# Nanobody substitutions against a transferrin-binding protein-like target

The surface covered by the binder consists mainly of β-strands, where charged side chains lie beside aliphatic residues and glycines. It belongs to the transferrin-binding protein-like solute binding protein of Paralysiella testudinis, and the binder is a 124-residue nanobody (VHH). All structures and binding effects here are a model's estimates, not measurements.

Target sequence: MSYARYGVVKVDGNPIVFAQGNLSTDTPTTGKATYEGLSVHVAGSAAPITGDSRFDVDFGAKKLIGVVGVAGGGIELSADITGNTFSGTHQISGVQTQGAFYGPQAAELSGTYSNKAANYNGAFGAVKQP

Starting nanobody: QVKLEESGGGSVQTGGSLRLTCAASGRVSRLFAVGWFRQAPGKEREFVSGIKTYSGSTGYADSVKGRFTISRDNAKNTVDLQMNSLKPEDTAIYYCAAARSLWFSTEPEDMDYWGQGTQVTVSS

In silico complex, binder last:
Amino acid sequence: MSYARYGVVKVDGNPIVFAQGNLSTDTPTTGKATYEGLSVHVAGSAAPITGDSRFDVDFGAKKLIGVVGVAGGGIELSADITGNTFSGTHQISGVQTQGAFYGPQAAELSGTYSNKAANYNGAFGAVKQP
Amino acid sequence: QVKLEESGGGSVQTGGSLRLTCAASGRVSRLFAVGWFRQAPGKEREFVSGIKTYSGSTGYADSVKGRFTISRDNAKNTVDLQMNSLKPEDTAIYYCAAARSLWFSTEPEDMDYWGQGTQVTVSS
Repeated sequence: MSYARYGVVKVDGNPIVFAQGNLSTDTPTTGKATYEGLSVHVAGSAAPITGDSRFDVDFGAKKLIGVVGVAGGGIELSADITGNTFSGTHQISGVQTQGAFYGPQAAELSGTYSNKAANYNGAFGAVKQP
Repeated sequence: QVKLEESGGGSVQTGGSLRLTCAASGRVSRLFAVGWFRQAPGKEREFVSGIKTYSGSTGYADSVKGRFTISRDNAKNTVDLQMNSLKPEDTAIYYCAAARSLWFSTEPEDMDYWGQGTQVTVSS
């Protein structure tokens, strides 16, 4: 990724997930795009695991849906887009997602997710596909 | 790169039951929705039921709600359609279909892969 970075760091022994970078200033307001990339998942005290990520984005409807890969399957994420950011709560699992678009024309996206009841969180980063 | 194979079709009397199975093979990790469509003679292909691969969310056409149940078997990479209380109007060729899009759709044109179909015939 050229505009965003994500990951996990330990703060006083506690894993903290993050996503940051050069925010998009020209995020599209129409059209659809597919993003593909990676993720990191943190469940309880277990070591972080890496996975893939996929996002389908509808800039016209201001919505996105994604999946991050975890052992035994994946976690579906959903969010609404406001300007160059997105946030949402998945209607079934309750997992909360927040993030942003980075680089020119939303070239990249990155963000974090959390589910306090299920005791996990993670981060993801993905690149717009042609 | 993905193959869908249906099985379990056949003939039953009104009120009977059948279980259809769709087996997926090949590059299945990028399939985010799997479902069933049906086509009666002289009619357009119509949505019956679908299941999202990761969330497990299900959807049903109004005409089959309460009678049909879709389920997924992760160990076998199969999706089943249990059809109960069958009626003559359920007579059709049933097709398994799958999509790489994360957006839910009941439209045949939004499906990326199709099986060859299996005949279901319900006699009065």

Numbering is sequential along each chain rather than by an antibody scheme. Each candidate is compared with the parent sequence, the best design up to that point.

## 1. R30→K

The CDR1 substitution R30→K is predicted to enhance affinity. Arginine forms a salt bridge with target E36 but also sits near the positively charged target R54. Lysine keeps the bridge without that close approach, which probably relieves repulsion. This candidate becomes the parent sequence.

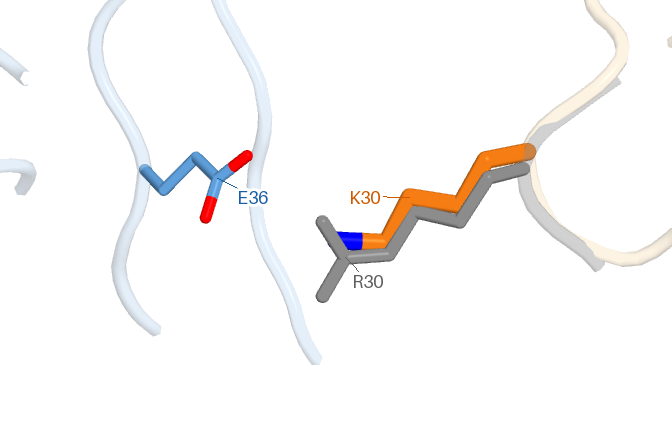
R30→K beside target E36, with the old side chain in gray, the new one in orange and the target in blue. The close-ups each come from a single predicted structure, whose polar contacts are dashed; the text goes by what most predictions agree on, which may be fewer bonds.

## 2. F32→Y

With F32→Y in CDR1, the modelled interaction about matches that of the parent sequence. Either ring rests against target R54 and V67, and the added hydroxyl finds no new partner. F32 is retained.

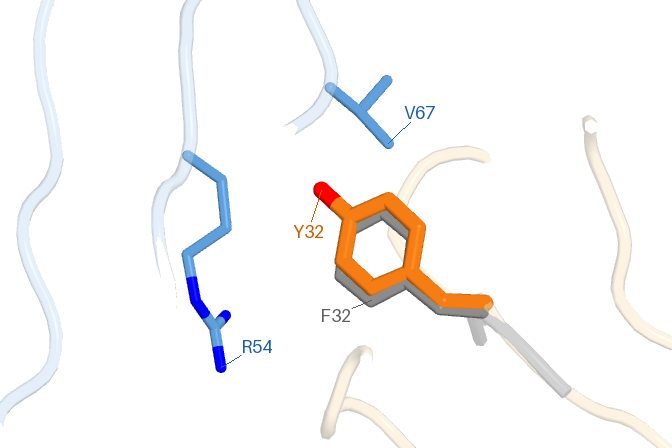
F32→Y with target R54 and V67.

## 3. F32→W

F32→W is expected to make binding far worse. Tryptophan still touches target R54 and V67, but binder Y54 loses target G73 and G74. The larger ring may displace the neighboring CDR2, and it is not kept.

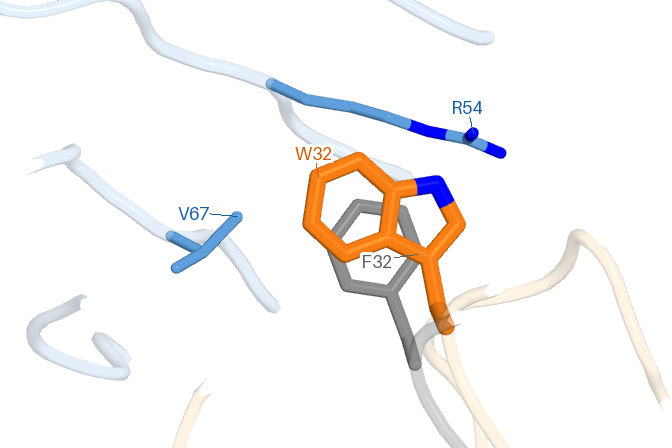
F32→W with target R54 and V67.

## 4. Y54→W

The calculations indicate that Y54→W in CDR2 disfavors complex formation. Tyrosine lies over target V67, G73 and G74, whereas tryptophan meets D52, V67, V68 and G69. Binder F32 loses target V67, while binder L102 gains it and loses F55. The extra bulk appears to reseat the binder, so Y54 stays.

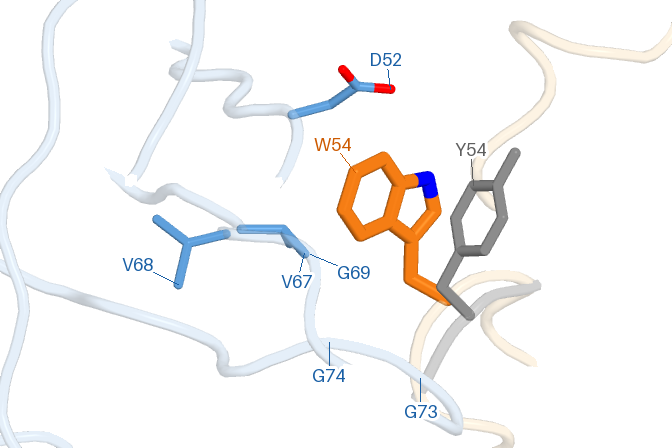
Y54→W, with the old binder laid onto the new pose, among target D52, V67 to G69, G73 and G74.

## 5. R100→N, L102→F and W103→Y

Predicted binding after R100→N, L102→F and W103→Y is far worse than that of the parent sequence. In the parent's CDR3, R100 and L102 make backbone hydrogen bonds with target R54 and D56, respectively, while L102 and W103 cover the strands around D56 and I65. The candidate cannot be placed reliably and is discarded, with no single substitution identifiable as the cause.

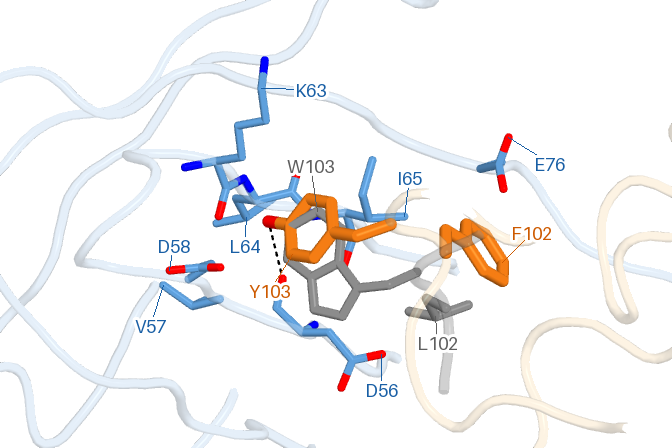
L102→F and W103→Y near target D56 to D58, K63 to I65 and E76.

## 6. R100→K

On its own, R100→K is predicted to reduce affinity. Both the positive charge and the backbone hydrogen bond with target R54 survive, so the contacts do not explain the loss. Arginine is retained.

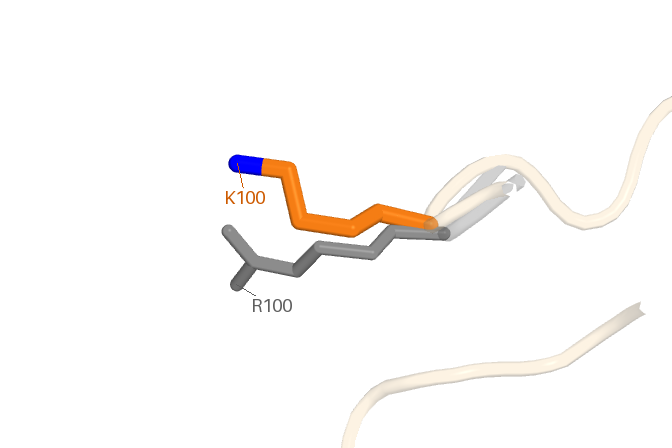
R100→K, with no target residue close enough to be drawn.

## 7. K52→E

Carrying K52→E in CDR2, the binder forms a far weaker computed interaction. Lysine makes a salt bridge with target E76, and with glutamate the model finds no dependable binding position. Replacing attraction with repulsion between two acids is the likely cause, and K52 stays.

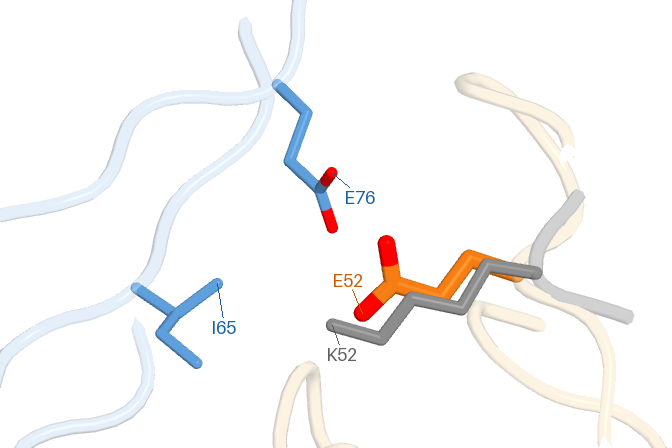
K52→E with target I65 and E76.

## 8. L102→I

With L102→I, the binder is expected to bind far worse. Isoleucine keeps leucine's contacts with target R54, F55, D56, I65 and G66 and adds V67, while binder S101 gains a hydrogen bond to D56. However, binder W103 loses target V57 and D58, and binder Y54 loses G73. Branching next to the backbone may disturb how the loop sits, and leucine is kept.

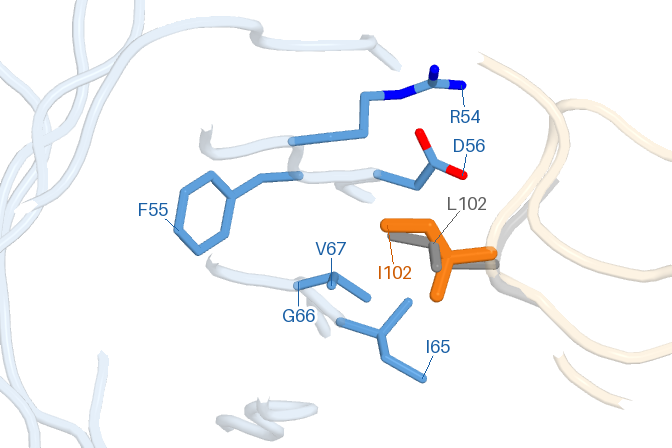
L102→I among target R54 to D56 and I65 to V67.

## 9. F32→Y, A33→I and S57→A

Together, F32→Y, A33→I and S57→A favor complex formation in the calculations. Y32 contacts target R54 and V67 as phenylalanine does, position 33 has no persistent target contact, and position 57 in CDR2 only grazes target I92 before and after. The contacts leave the gain unexplained. F32→Y is neutral alone, which suggests a role for the others without isolating either. All three enter the parent sequence.

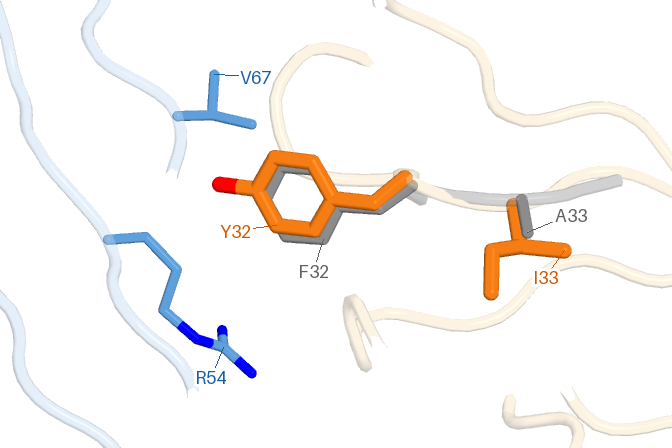
F32→Y and A33→I with target R54 and V67.

## 10. Y54→W, S55→L and S101→A

Modelled binding after Y54→W, S55→L and S101→A is worse than that of the parent sequence. W54 exchanges target G73 for G69, L55 touches E76 as serine does, and position 101 remains marginal to R54 and D56. Binder L102 gains target V67, but W103 loses V57 and D58. The result agrees with the earlier cost of Y54→W, although the other substitutions may contribute. None is kept.

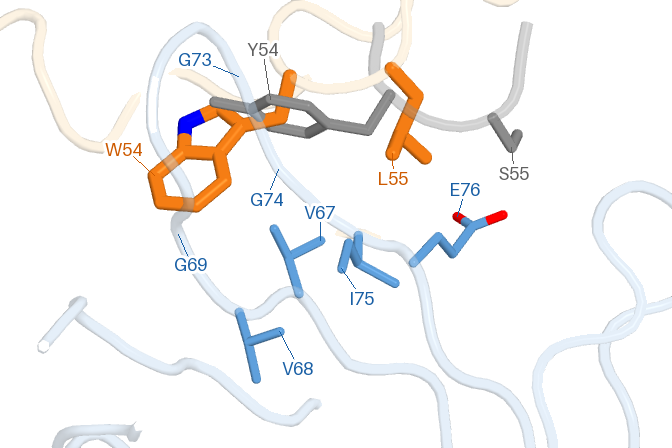
Y54→W and S55→L near target V67 to G69 and G73 to E76.

## 11. Y32→M, S101→G and L102→V

The combination of Y32→M, S101→G and L102→V is predicted to reduce affinity sharply. It removes the ring lying against target R54 and V67, probably loosens CDR3, and shortens the side chain facing I65 and G66. No reliable complex emerges to distinguish these effects, and the parent sequence stands.

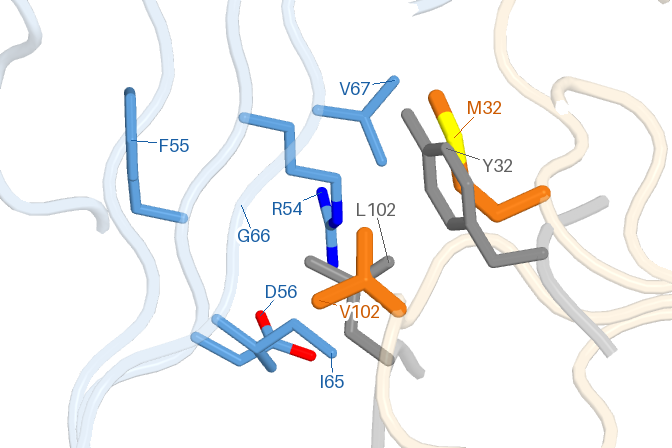
L102→V and Y32→M near target R54 to D56 and I65 to V67.

## 12. L102→V

Carrying L102→V alone, the binder has a weaker predicted interaction. Valine keeps target D56 and I65 and adds V67, but gives up R54, F55 and G66. Binder Y54, S55 and W103 lose target G73, E76 and V57, respectively. New hydrogen bonds, from binder Y54 to target G74 and from S101 and W103 to D56, apparently cannot offset the poorer packing. L102 stays.

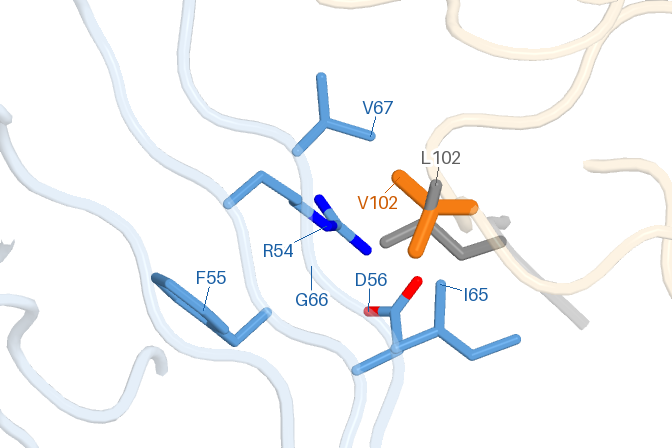
L102→V among target R54 to D56 and I65 to V67.

## 13. L102→R

L102→R is expected to make binding far worse. The model no longer settles on a bound arrangement. Although target D56 is acidic, a long, charged side chain probably fits poorly between I65 and the positive R54, where leucine sits. The candidate is discarded.

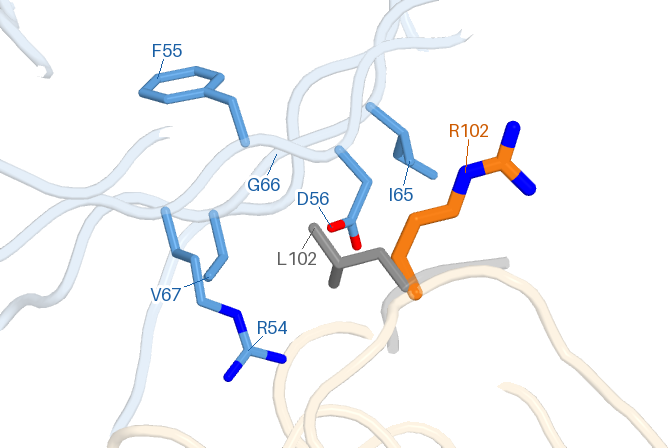
L102→R near target R54 to D56 and I65 to V67.

## 14. W103→K

The calculations indicate that W103→K strongly disfavors complex formation. Tryptophan spans target D56 to D58 and K63 to I65, while lysine only brushes D56. Binder S55 also loses target E76, though S101 gains a hydrogen bond to D56 and L102 reaches V67. Broad ring coverage appears to matter more here than a charge complementary to the aspartates, and W103 is retained.

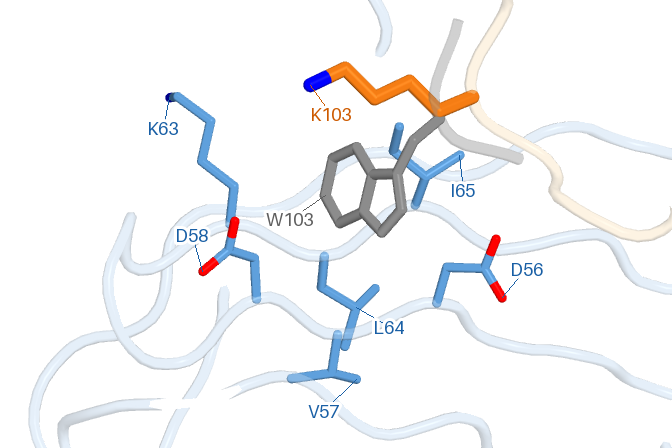
W103→K with target D56 to D58 and K63 to I65.

## 15. Y54→V

Predicted binding after Y54→V is better than that of the parent sequence. Valine keeps target V67 and G74, gives up G73, and adds I75 and E76, while binder L102 gains V67. Given the opposite result with tryptophan, a compact hydrophobic side chain probably sits more snugly against these strands. This candidate becomes the parent sequence.

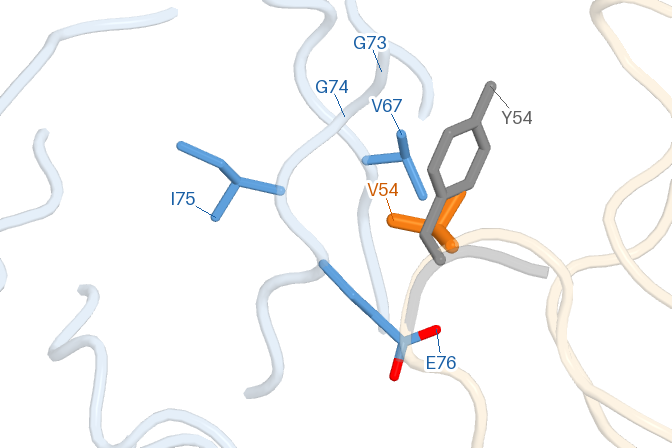
Y54→V with target V67 and G73 to E76.

## 16. A99→S

A99→S in CDR3 is predicted to be roughly affinity-neutral. Neither residue makes a lasting target contact, which is consistent with the small effect. A99 stays.

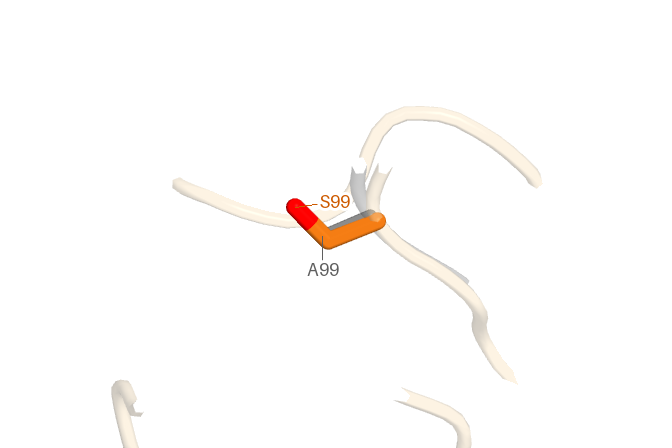
A99→S, with no target residue close enough to be drawn.

## 17. L102→Y

With L102→Y, the computed interaction is far weaker than that of the parent sequence. Leucine fits among target R54, D56, I65, G66 and V67, whereas the tyrosine candidate has no trustworthy placement. The ring is probably too large for this space and is not kept.

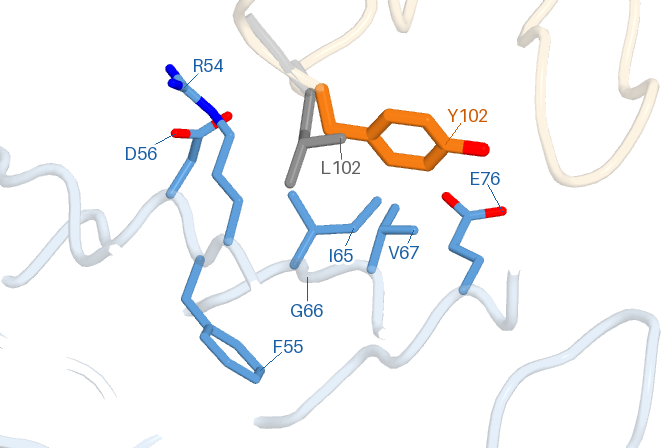
L102→Y near target R54 to D56, I65 to V67 and E76.

## Final design and target preferences

The best design is candidate 15, carrying R30→K, F32→Y, A33→I, Y54→V and S57→A. It is predicted to bind far better than the starting nanobody, with a confidently modelled interface.

Final sequence: QVKLEESGGGSVQTGGSLRLTCAASGRVSKLYIVGWFRQAPGKEREFVSGIKTVSGATGYADSVKGRFTISRDNAKNTVDLQMNSLKPEDTAIYYCAAARSLWFSTEPEDMDYWGQGTQVTVSS

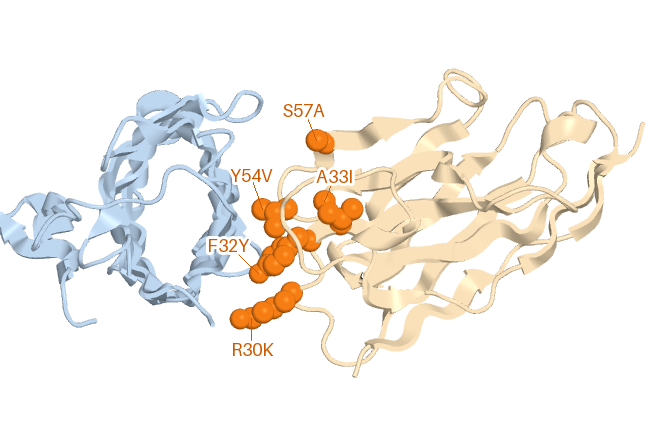
The final complex, with the target in pale blue, the binder in pale orange and side chains that differ from the start as orange spheres.

The predictions favor a CDR3 that retains R100, L102 and W103, with backbone hydrogen bonds to target R54 and D56. Position 102 prefers leucine to every alternative tried, whether β-branched, charged or aromatic. Position 103 favors tryptophan's broad ring across the strands bearing target D56 and I65.

In CDR2, the predictions favor K52 opposite target E76, beside binder S55, and a compact valine at position 54. In CDR1, they favor phenylalanine or tyrosine at position 32, against target R54 and V67, and lysine over arginine at position 30. I33 and A57 are supported only in combination with Y32.

The modelled results argue against tryptophan at binder positions 32 and 54, an acid at 52, and lysine at 100 or 103. They also suggest that added hydrogen bonds do not make up for lost packing around L102 and W103.